# Editing a Minibinder Against a Staphylococcus Metalloregulator

The target was a metalloregulator from Staphylococcus, and the sequence used may be only one of its domains. The binder was a minibinder of 92 residues.

Target sequence: MLTEEKEDYLKAILTHDGDRSFVSNKTLSQYLNIKPPSVSEMVSRLEKSGYVTTKPYKGVQLSEQGLTYTLDIIKKAPITRIIFN

Starting design: MLKIFVLVVSILKNPKDAEEIIKEAKKMIKENGYDLKDATFLQKGNKITEVTKLKSFKEALEYVELVIKLAKKIGKDMLVEIHINPEEPKKN

Folding the sequences together gives this model.
């Protein structure tokens, strides 16, 4: 079970089609509002743990393990619940 | 290829509002370039269940935003719960 911060990165990668293409660190930095060095550090940790793969000048993509994990966490809870009056 | 489904469960204060809500939801789907063939509606009393198949998680999030916008516009008393699933949910 990953930290909430790591899970947020995996979801961000999936949001930008990271299950089928590479997502640039710039895209992640802008989406998450996190400075580029911090993005690079987290992406490196996720790669070492087997959740993503990286390619120089292309960015980051979910591994098979990363995609399976990310879809499982999304499935477990409603994305939103709102009362309209 | 990844299949993504958005499940929208609406619990209505007044079940008679369901016909209008479903009509407006189908209009929103058509007007925003989605295919009605990918959307399924079921009403049981005061509960509307809608399942829509989408091509990506990004598209699913865009669809969720449209659902919320429509619910605000309709102005009916209801509880709306939205799920994103990688598998087609049961329509009960």
């Amino acid at each position: 079970m990953l930290t909430e911060e790591k899970e947020d990165y995996l979801k961000a990668i999936l949001t930008h089609d990271g299950d089928r293409s590479f997502v640039s660190n710039k895209t992640l930095s802008q989406y998450l509002n996190i400075k580029p060095p911090s993005v690079s550090e987290m992406v490196s940790r996720l790669e070492k743990s087997g959740y993503v793969t990286t390619k120089p000048y292309k960015g980051v993509q979910l591994s098979e393990q990363g995609l399976t994990y990310t879809l499982d966490i999304i499935k477990k809870a409603p994305i939103t619940r709102i009362i309209f009056n | 290829m990844l299949k993504i489904f958005v499940l929208v469960v609406s619990i209505l204060k007044n079940p008679k509002d369901a016909e209008e809500i479903i009509k407006e939801a189908k209009k929103m789907i058509k007007e925003n370039g989605y295919d009605l063939k990918d959307a399924t509606f079921l009403q049981k009393g005061n509960k509307i269940t809608e399942v829509t198949k989408l091509k990506s998680f990004k598209e699913a999030l865009e669809y969720v935003e449209l659902v919320i916008k429509l619910a605000k516009k309709i102005g009916k008393d209801m509880l709306v719960e939205i799920h994103i699933n990688p598998e087609e949910p049961k329509k009960n």

Every structure and every outcome below was computed, not measured, and any of them could be mistaken.

In the starting model, the binder's strand 4 lay along a strand of the target, with backbone hydrogen bonds linking Met78, Val80 and Ile82 to that edge. The binder's helix 2 covered the same region with greasy side chains: Phe57 met the target's Leu14, Thr15 and Ile74, while Ile68 met its Ile82. Charge appeared at the margins, where the binder's Glu81 and Glu87 paired with the target's Arg81 and Lys75. In each trial, one or two swaps were made to the best design so far.

## Trial 1: Val80Leu

Val80, in the middle of strand 4, became leucine. So, the Val80Leu variant versus the best design so far: it was predicted to bind tighter, and it was carried forward. Position 80 kept its backbone hydrogen bond to the target's Ile82 and its packing on Phe84, while neighboring Leu79 lost contact with Ile83. Leucine is larger than valine, so it may have offered Phe84 more greasy surface.

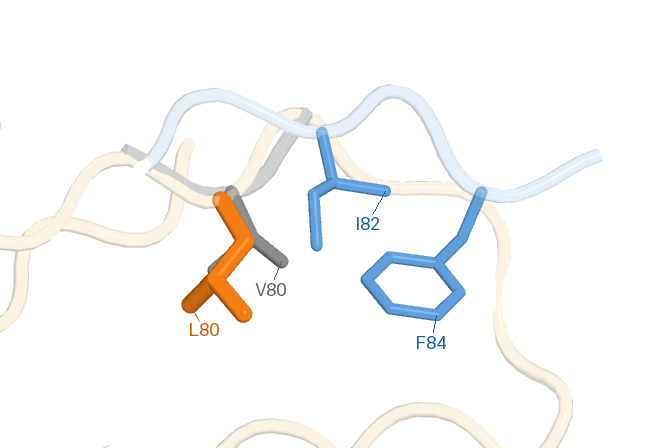
Close-up of Val80Leu with the target's Ile82 and Phe84; the old side chain is gray, the new one orange and the target's residues blue. These views use one predicted model apiece and draw its polar contacts as dashes; the text goes by what most predictions agree on, which may be fewer bonds.

## Trial 2: Val64Ala/Asp77Ser

Val64 on helix 2 became alanine, and Asp77, in the loop before strand 4, became serine. Scored against the best design so far, the variant's predicted binding was judged equivalent, so the best design stayed as it was. Ala64 made only slight contact with the target's Ile79, where valine had packed. Ser77 still rested on Asn85, and its side chain gained a hydrogen bond to that residue's backbone. A small loss and a small gain may have cancelled, though the pair cannot show this.

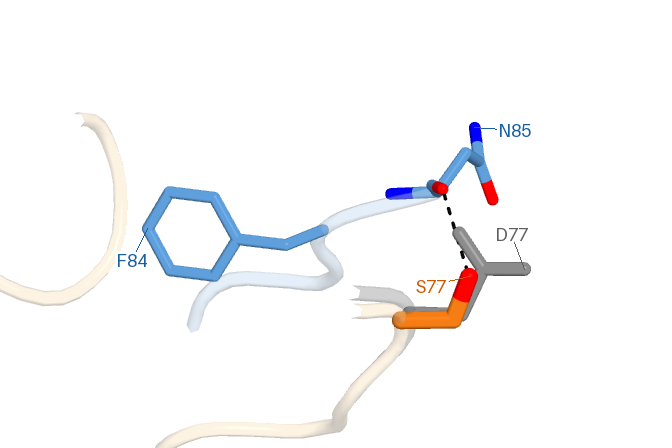
Close-up of Asp77Ser with the target's Phe84 and Asn85.

## Trial 3: Leu79Gln/Lys91Leu

Leu79 on strand 4 became glutamine, and Lys91, near the chain's end, became leucine. With both swaps in place, the binder was predicted to bind the target better, and this became the best design so far. Residue 79 lay against the target's Arg81 before and after; residue 91 had no lasting contact either way. A polar side chain may suit charged Arg81 better than a greasy one, but the two swaps were not separated.

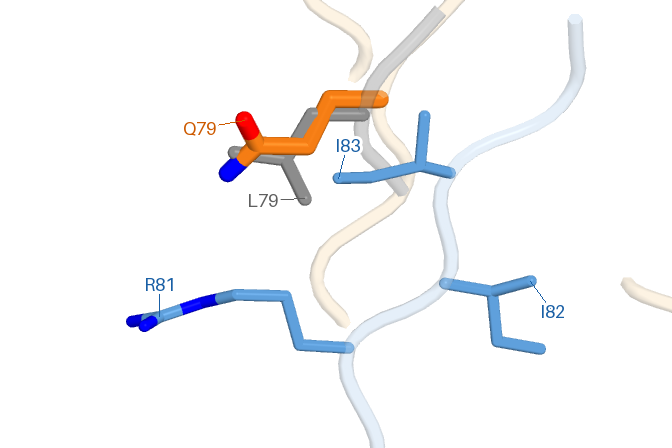
Close-up of Leu79Gln with the target's Arg81, Ile82 and Ile83.

## Trial 4: Leu80Lys/Glu87Ile

Leu80 became lysine, and Glu87, in the loop after strand 4, became isoleucine. So, this variant versus the best design so far: it was predicted to bind far more weakly, and it was set aside. Lys80 kept both the backbone bond to the target's Ile82 and the contact with Phe84. Residue 87 touched Lys75 only lightly in either form, and the binder's Ile84 lost its hold on Ile74. A charged side chain against greasy Phe84 is a plausible cause, but Glu87Ile may have contributed.

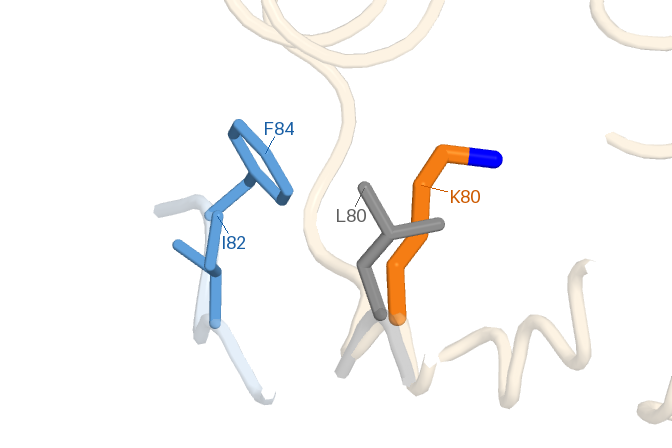
Close-up of Leu80Lys with the target's Ile82 and Phe84.

## Trial 5: Met78Tyr/Gln79Glu

Two neighbors on strand 4 changed: Met78 to tyrosine and Gln79 to glutamate. Scored against the best design so far, the variant was judged equivalent in predicted binding, and the best design was kept. Tyr78 held the backbone bond to the target's Phe84 but lost the side-chain packing there. Glu79 formed a salt bridge with Arg81 and also reached Ile83. The new charge pairing may have offset the lost packing.

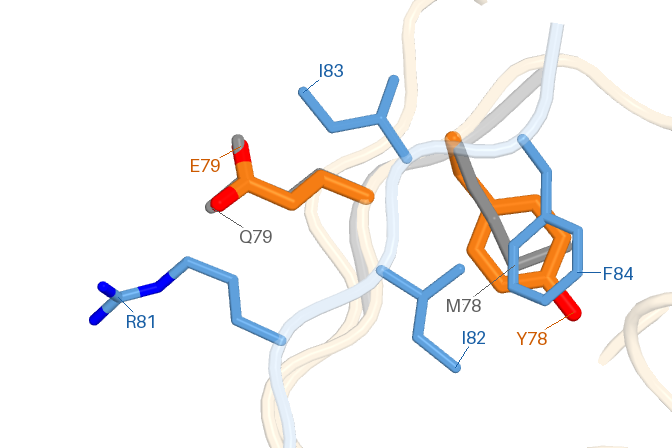
Close-up of Met78Tyr and Gln79Glu with the target's Arg81, Ile82, Ile83 and Phe84.

## Trial 6: Leu2Phe

Leu2, in the loop at the start of the chain, became phenylalanine. With this swap, the binder was predicted to bind the target worse, so it was not kept. Leu2 had lightly touched the target's Asp19, Arg20 and Leu71; Phe2 kept only Asp19 and Leu71. The backbone hydrogen bond from the binder's Lys55 to Arg20 also disappeared. The bulkier ring may have fitted poorly in this shallow contact.

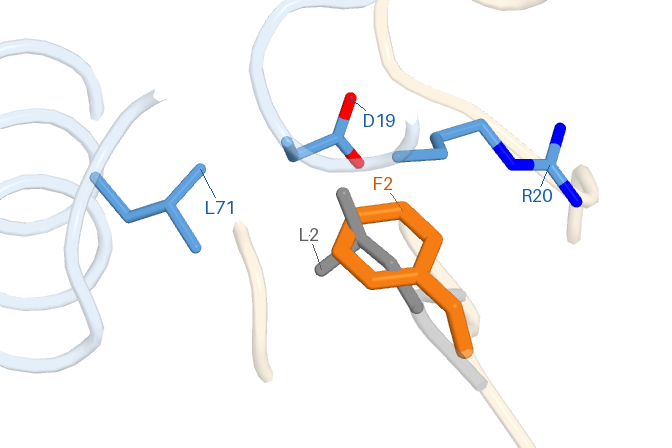
Close-up of Leu2Phe with the target's Asp19, Arg20 and Leu71.

## Trial 7: Leu80Asp/His83Glu

Leu80 became aspartate, and His83, further along strand 4, became glutamate. So, this variant versus the best design so far: it was predicted to bind far more weakly, and it was dropped. Asp80 bonded through its backbone to the target's Ile83 instead of Ile82, and its packing moved from Phe84 to Ile83. Glu83 kept Pro78 and added Thr80. Several helix 2 contacts shifted too, and Lys55 lost its bond to Arg20. Losing a greasy side chain at position 80 may have favored the shift, though His83Glu was present as well.

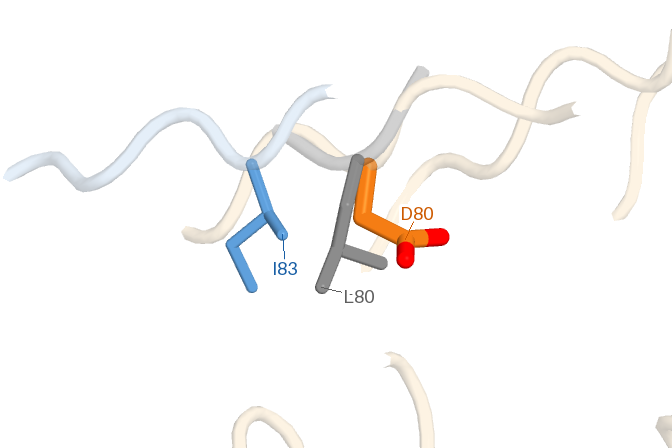
Close-up of Leu80Asp with the target's Ile83, the old binder laid onto the new pose.

## Trial 8: Lys55Asp/Pro86Ile

Lys55, in a loop, became aspartate, and Pro86, in the loop after strand 4, became isoleucine. Scored against the best design so far, the variant was judged far worse in predicted binding, and the best design stood. Previously, Lys55 had reached the target's Arg20 through its backbone, and Pro86 had rested on Leu71 and Lys75. The model gave no trustworthy placement for the variant, so its new contacts cannot be read, and the old ones do not explain the size of the drop.

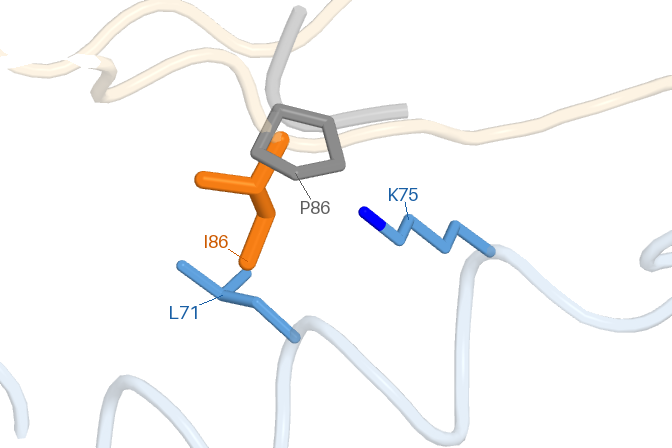
Close-up of Pro86Ile with the target's Leu71 and Lys75, the variant laid onto the earlier design's pose.

## Trial 9: Glu81Asp/His83Gln

On strand 4, Glu81 became aspartate and His83 became glutamine. With both in place, the binder was predicted to bind the target better, and this became the best design so far. Asp81 kept the salt bridge to the target's Arg81 while its packing moved from Pro78 to Ile79. Gln83 left Pro78 and only grazed Lys75 and Ile79. Elsewhere, Leu2 packed on Leu71, Gln79 on Ile83 and Glu87 on Lys75, while Ile82 and Ile84 lost some contacts around Ile79 and Thr80. The shorter acid may simply fit better beside Arg81, but the swaps were not tested apart.

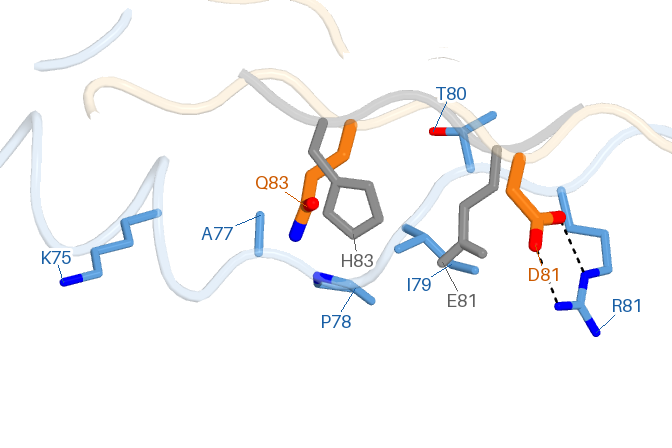
Close-up of Glu81Asp and His83Gln with the target's Lys75, Ala77, Pro78, Ile79, Thr80 and Arg81.

## Trial 10: Gln79Tyr/Pro86Thr

Gln79 became tyrosine and Pro86 became threonine. So, this variant versus the best design so far: it was predicted to bind far more weakly, and it was rejected. Gln79 had lain against the target's Arg81 and Ile83, and Pro86 against Leu71 and Lys75. No reliable pose emerged for the variant. Tyrosine's bulk may have been hard to fit at position 79, but either swap could be responsible.

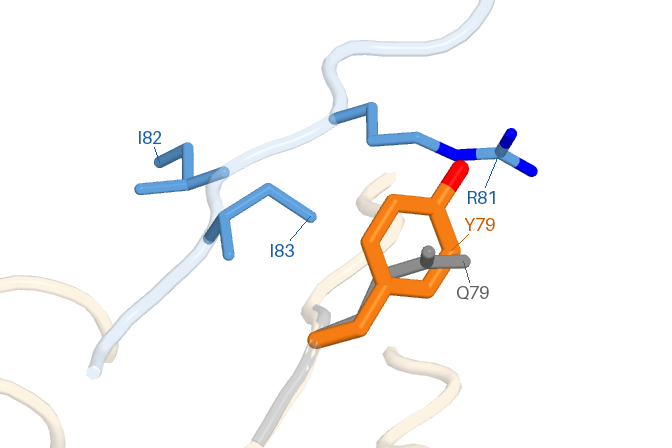
Close-up of Gln79Tyr with the target's Arg81, Ile82 and Ile83, the variant laid onto the earlier design's pose.

## Trial 11: Met78Lys

Met78, at the start of strand 4, became lysine. Scored against the best design so far, the variant was judged far worse in predicted binding, and it was not carried forward. Met78 had packed on the target's Phe84 and bonded to it through the backbone; with lysine, the model could not place the binder dependably. A positive charge is a poor replacement for a greasy side chain beside an aromatic ring, which probably explains the result. Here the effect belongs to one swap.

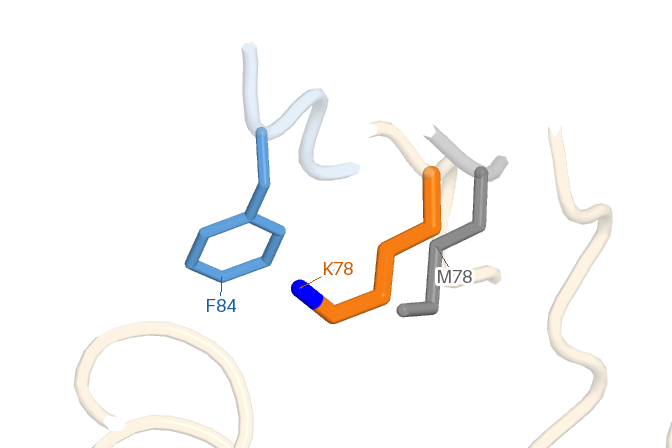
Close-up of Met78Lys with the target's Phe84.

## Trial 12: Met78Ile/Glu87Lys

Met78 became isoleucine and Glu87 became lysine. With both swaps, the binder was predicted to bind the target far worse, and the best design was unchanged. Met78 had packed on the target's Phe84, and Glu87 had formed a salt bridge with Lys75. The variant's pose was too uncertain to read. Lysine at 87 would place like charges near each other, a likely penalty, though Met78Ile cannot be cleared.

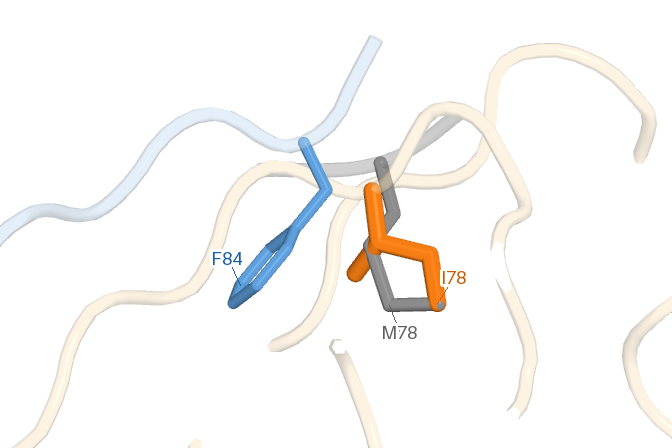
Close-up of Met78Ile with the target's Phe84, the variant laid onto the earlier design's pose.

## Trial 13: Ile84Leu/Pro86Leu

Ile84, at the end of strand 4, and Pro86, just beyond it, both became leucine. So, this variant versus the best design so far: it was predicted to bind far more weakly, and it was discarded. Ile84 had packed on the target's Ile74, and Pro86 on Leu71 and Lys75. Both replacements are greasy, so polarity does not account for the drop, and without a dependable pose the cause stays open.

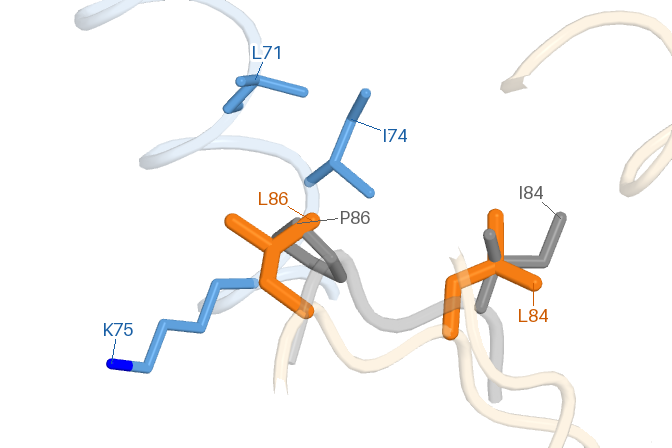
Close-up of Ile84Leu and Pro86Leu with the target's Leu71, Ile74 and Lys75.

## Trial 14: Ile68Met/Asp81Gln

Ile68 on helix 2 became methionine, and Asp81 on strand 4 became glutamine. Scored against the best design so far, the variant was judged far worse in predicted binding, and the best design remained. Ile68 had packed on the target's Ile82, while Asp81 had paired with Arg81 and touched Ile79. The variant had no dependable pose. Neutral glutamine cannot form that salt bridge, which may be part of the reason; the share due to Ile68Met is unknown.

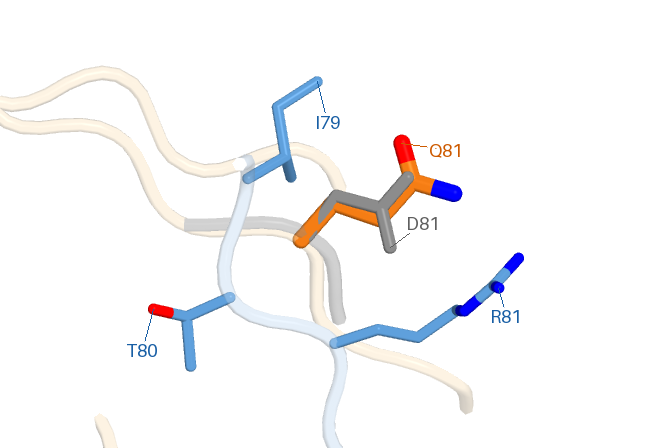
Close-up of Asp81Gln with the target's Ile79, Thr80 and Arg81.

## Trial 15: Ile82Val/Pro86Tyr

Ile82 on strand 4 became valine and Pro86 became tyrosine. With these swaps, the binder was predicted to bind the target far worse, so neither was kept. Ile82 had bonded to the target's Thr80 through its backbone, and Pro86 had rested on Leu71 and Lys75. Again the pose was unreliable. Tyrosine is much bulkier than proline and may have crowded that spot, but the pair leaves this unsettled.

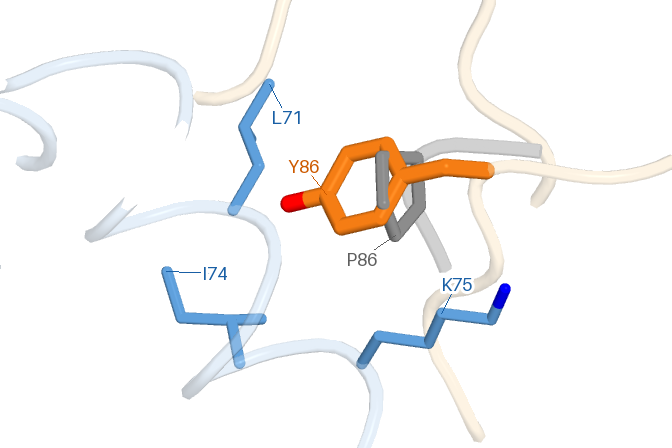
Close-up of Pro86Tyr with the target's Leu71, Ile74 and Lys75.

## Trial 16: Phe57Tyr/Lys72Asp

On helix 2, Phe57 became tyrosine and Lys72 became aspartate. So, this variant versus the best design so far: it was predicted to bind tighter, and it was carried forward. Tyr57 packed on the target's Leu14, Thr15 and Ile74, as phenylalanine had, and Asp72 still lay against Phe84. Tyrosine keeps the aromatic ring while adding a polar group, which may help, but the unchanged contacts do not show which swap mattered.

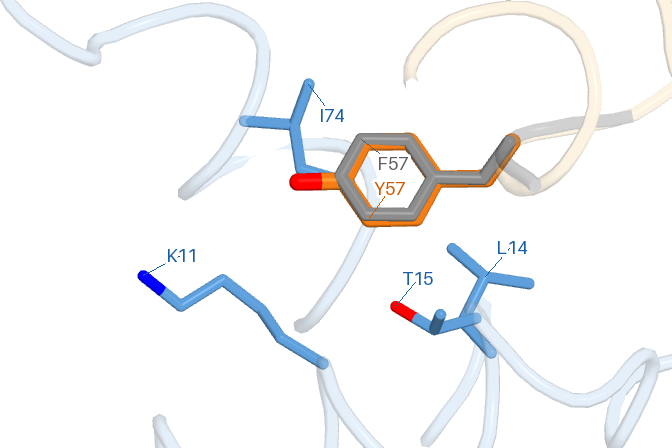
Close-up of Phe57Tyr with the target's Lys11, Leu14, Thr15 and Ile74.

## The Final Design

The design from Trial 16 was the overall best, predicted to bind far better than the starting design, with a confidently modelled interface.

Final design: MLKIFVLVVSILKNPKDAEEIIKEAKKMIKENGYDLKDATFLQKGNKITEVTKLKSYKEALEYVELVIKLADKIGKDMQLDIQINPEEPKLN

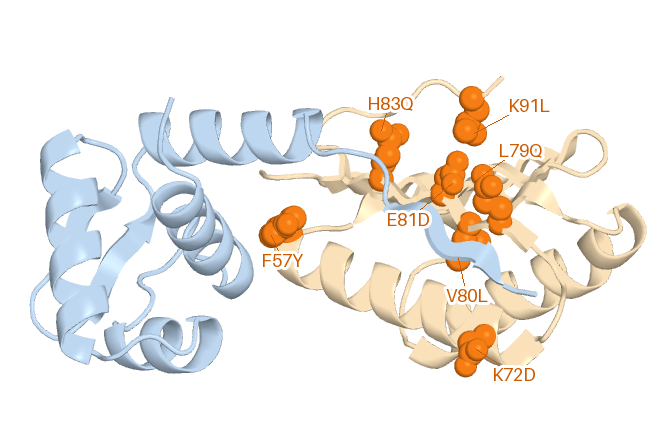
The whole final complex, with the target pale blue, the binder pale orange and the side chains that differ from the start shown as orange spheres.

## What This Target Wants from a Binder

The predictions favor a strand that pairs with the target's residues 80 to 84, backed by a greasy helix. Position 80 carries much of this: leucine beat valine on its own, while lysine and aspartate each appeared in far weaker pairs. Position 78 favors methionine against Phe84. Lysine alone was heavily penalized there, isoleucine fell in a pair, and tyrosine was tolerated alongside Gln79Glu.

Facing the target's Arg81, position 81 favors a short acid, and position 79 a polar or acidic side chain rather than a bulky tyrosine. Position 87 favors an acid near Lys75. Position 83 did well as glutamine and poorly as glutamate, though always in company.

Proline at 86 looks worth keeping: isoleucine, threonine, leucine and tyrosine all came with large predicted losses, although never alone. Position 57 favors an aromatic ring, and position 2 favors leucine over phenylalanine. Positions 64 and 77 appear more forgiving.

Above all, the predictions advise against putting positive charge beside Phe84 from strand 4, or giving up the acids that face Arg81 and Lys75.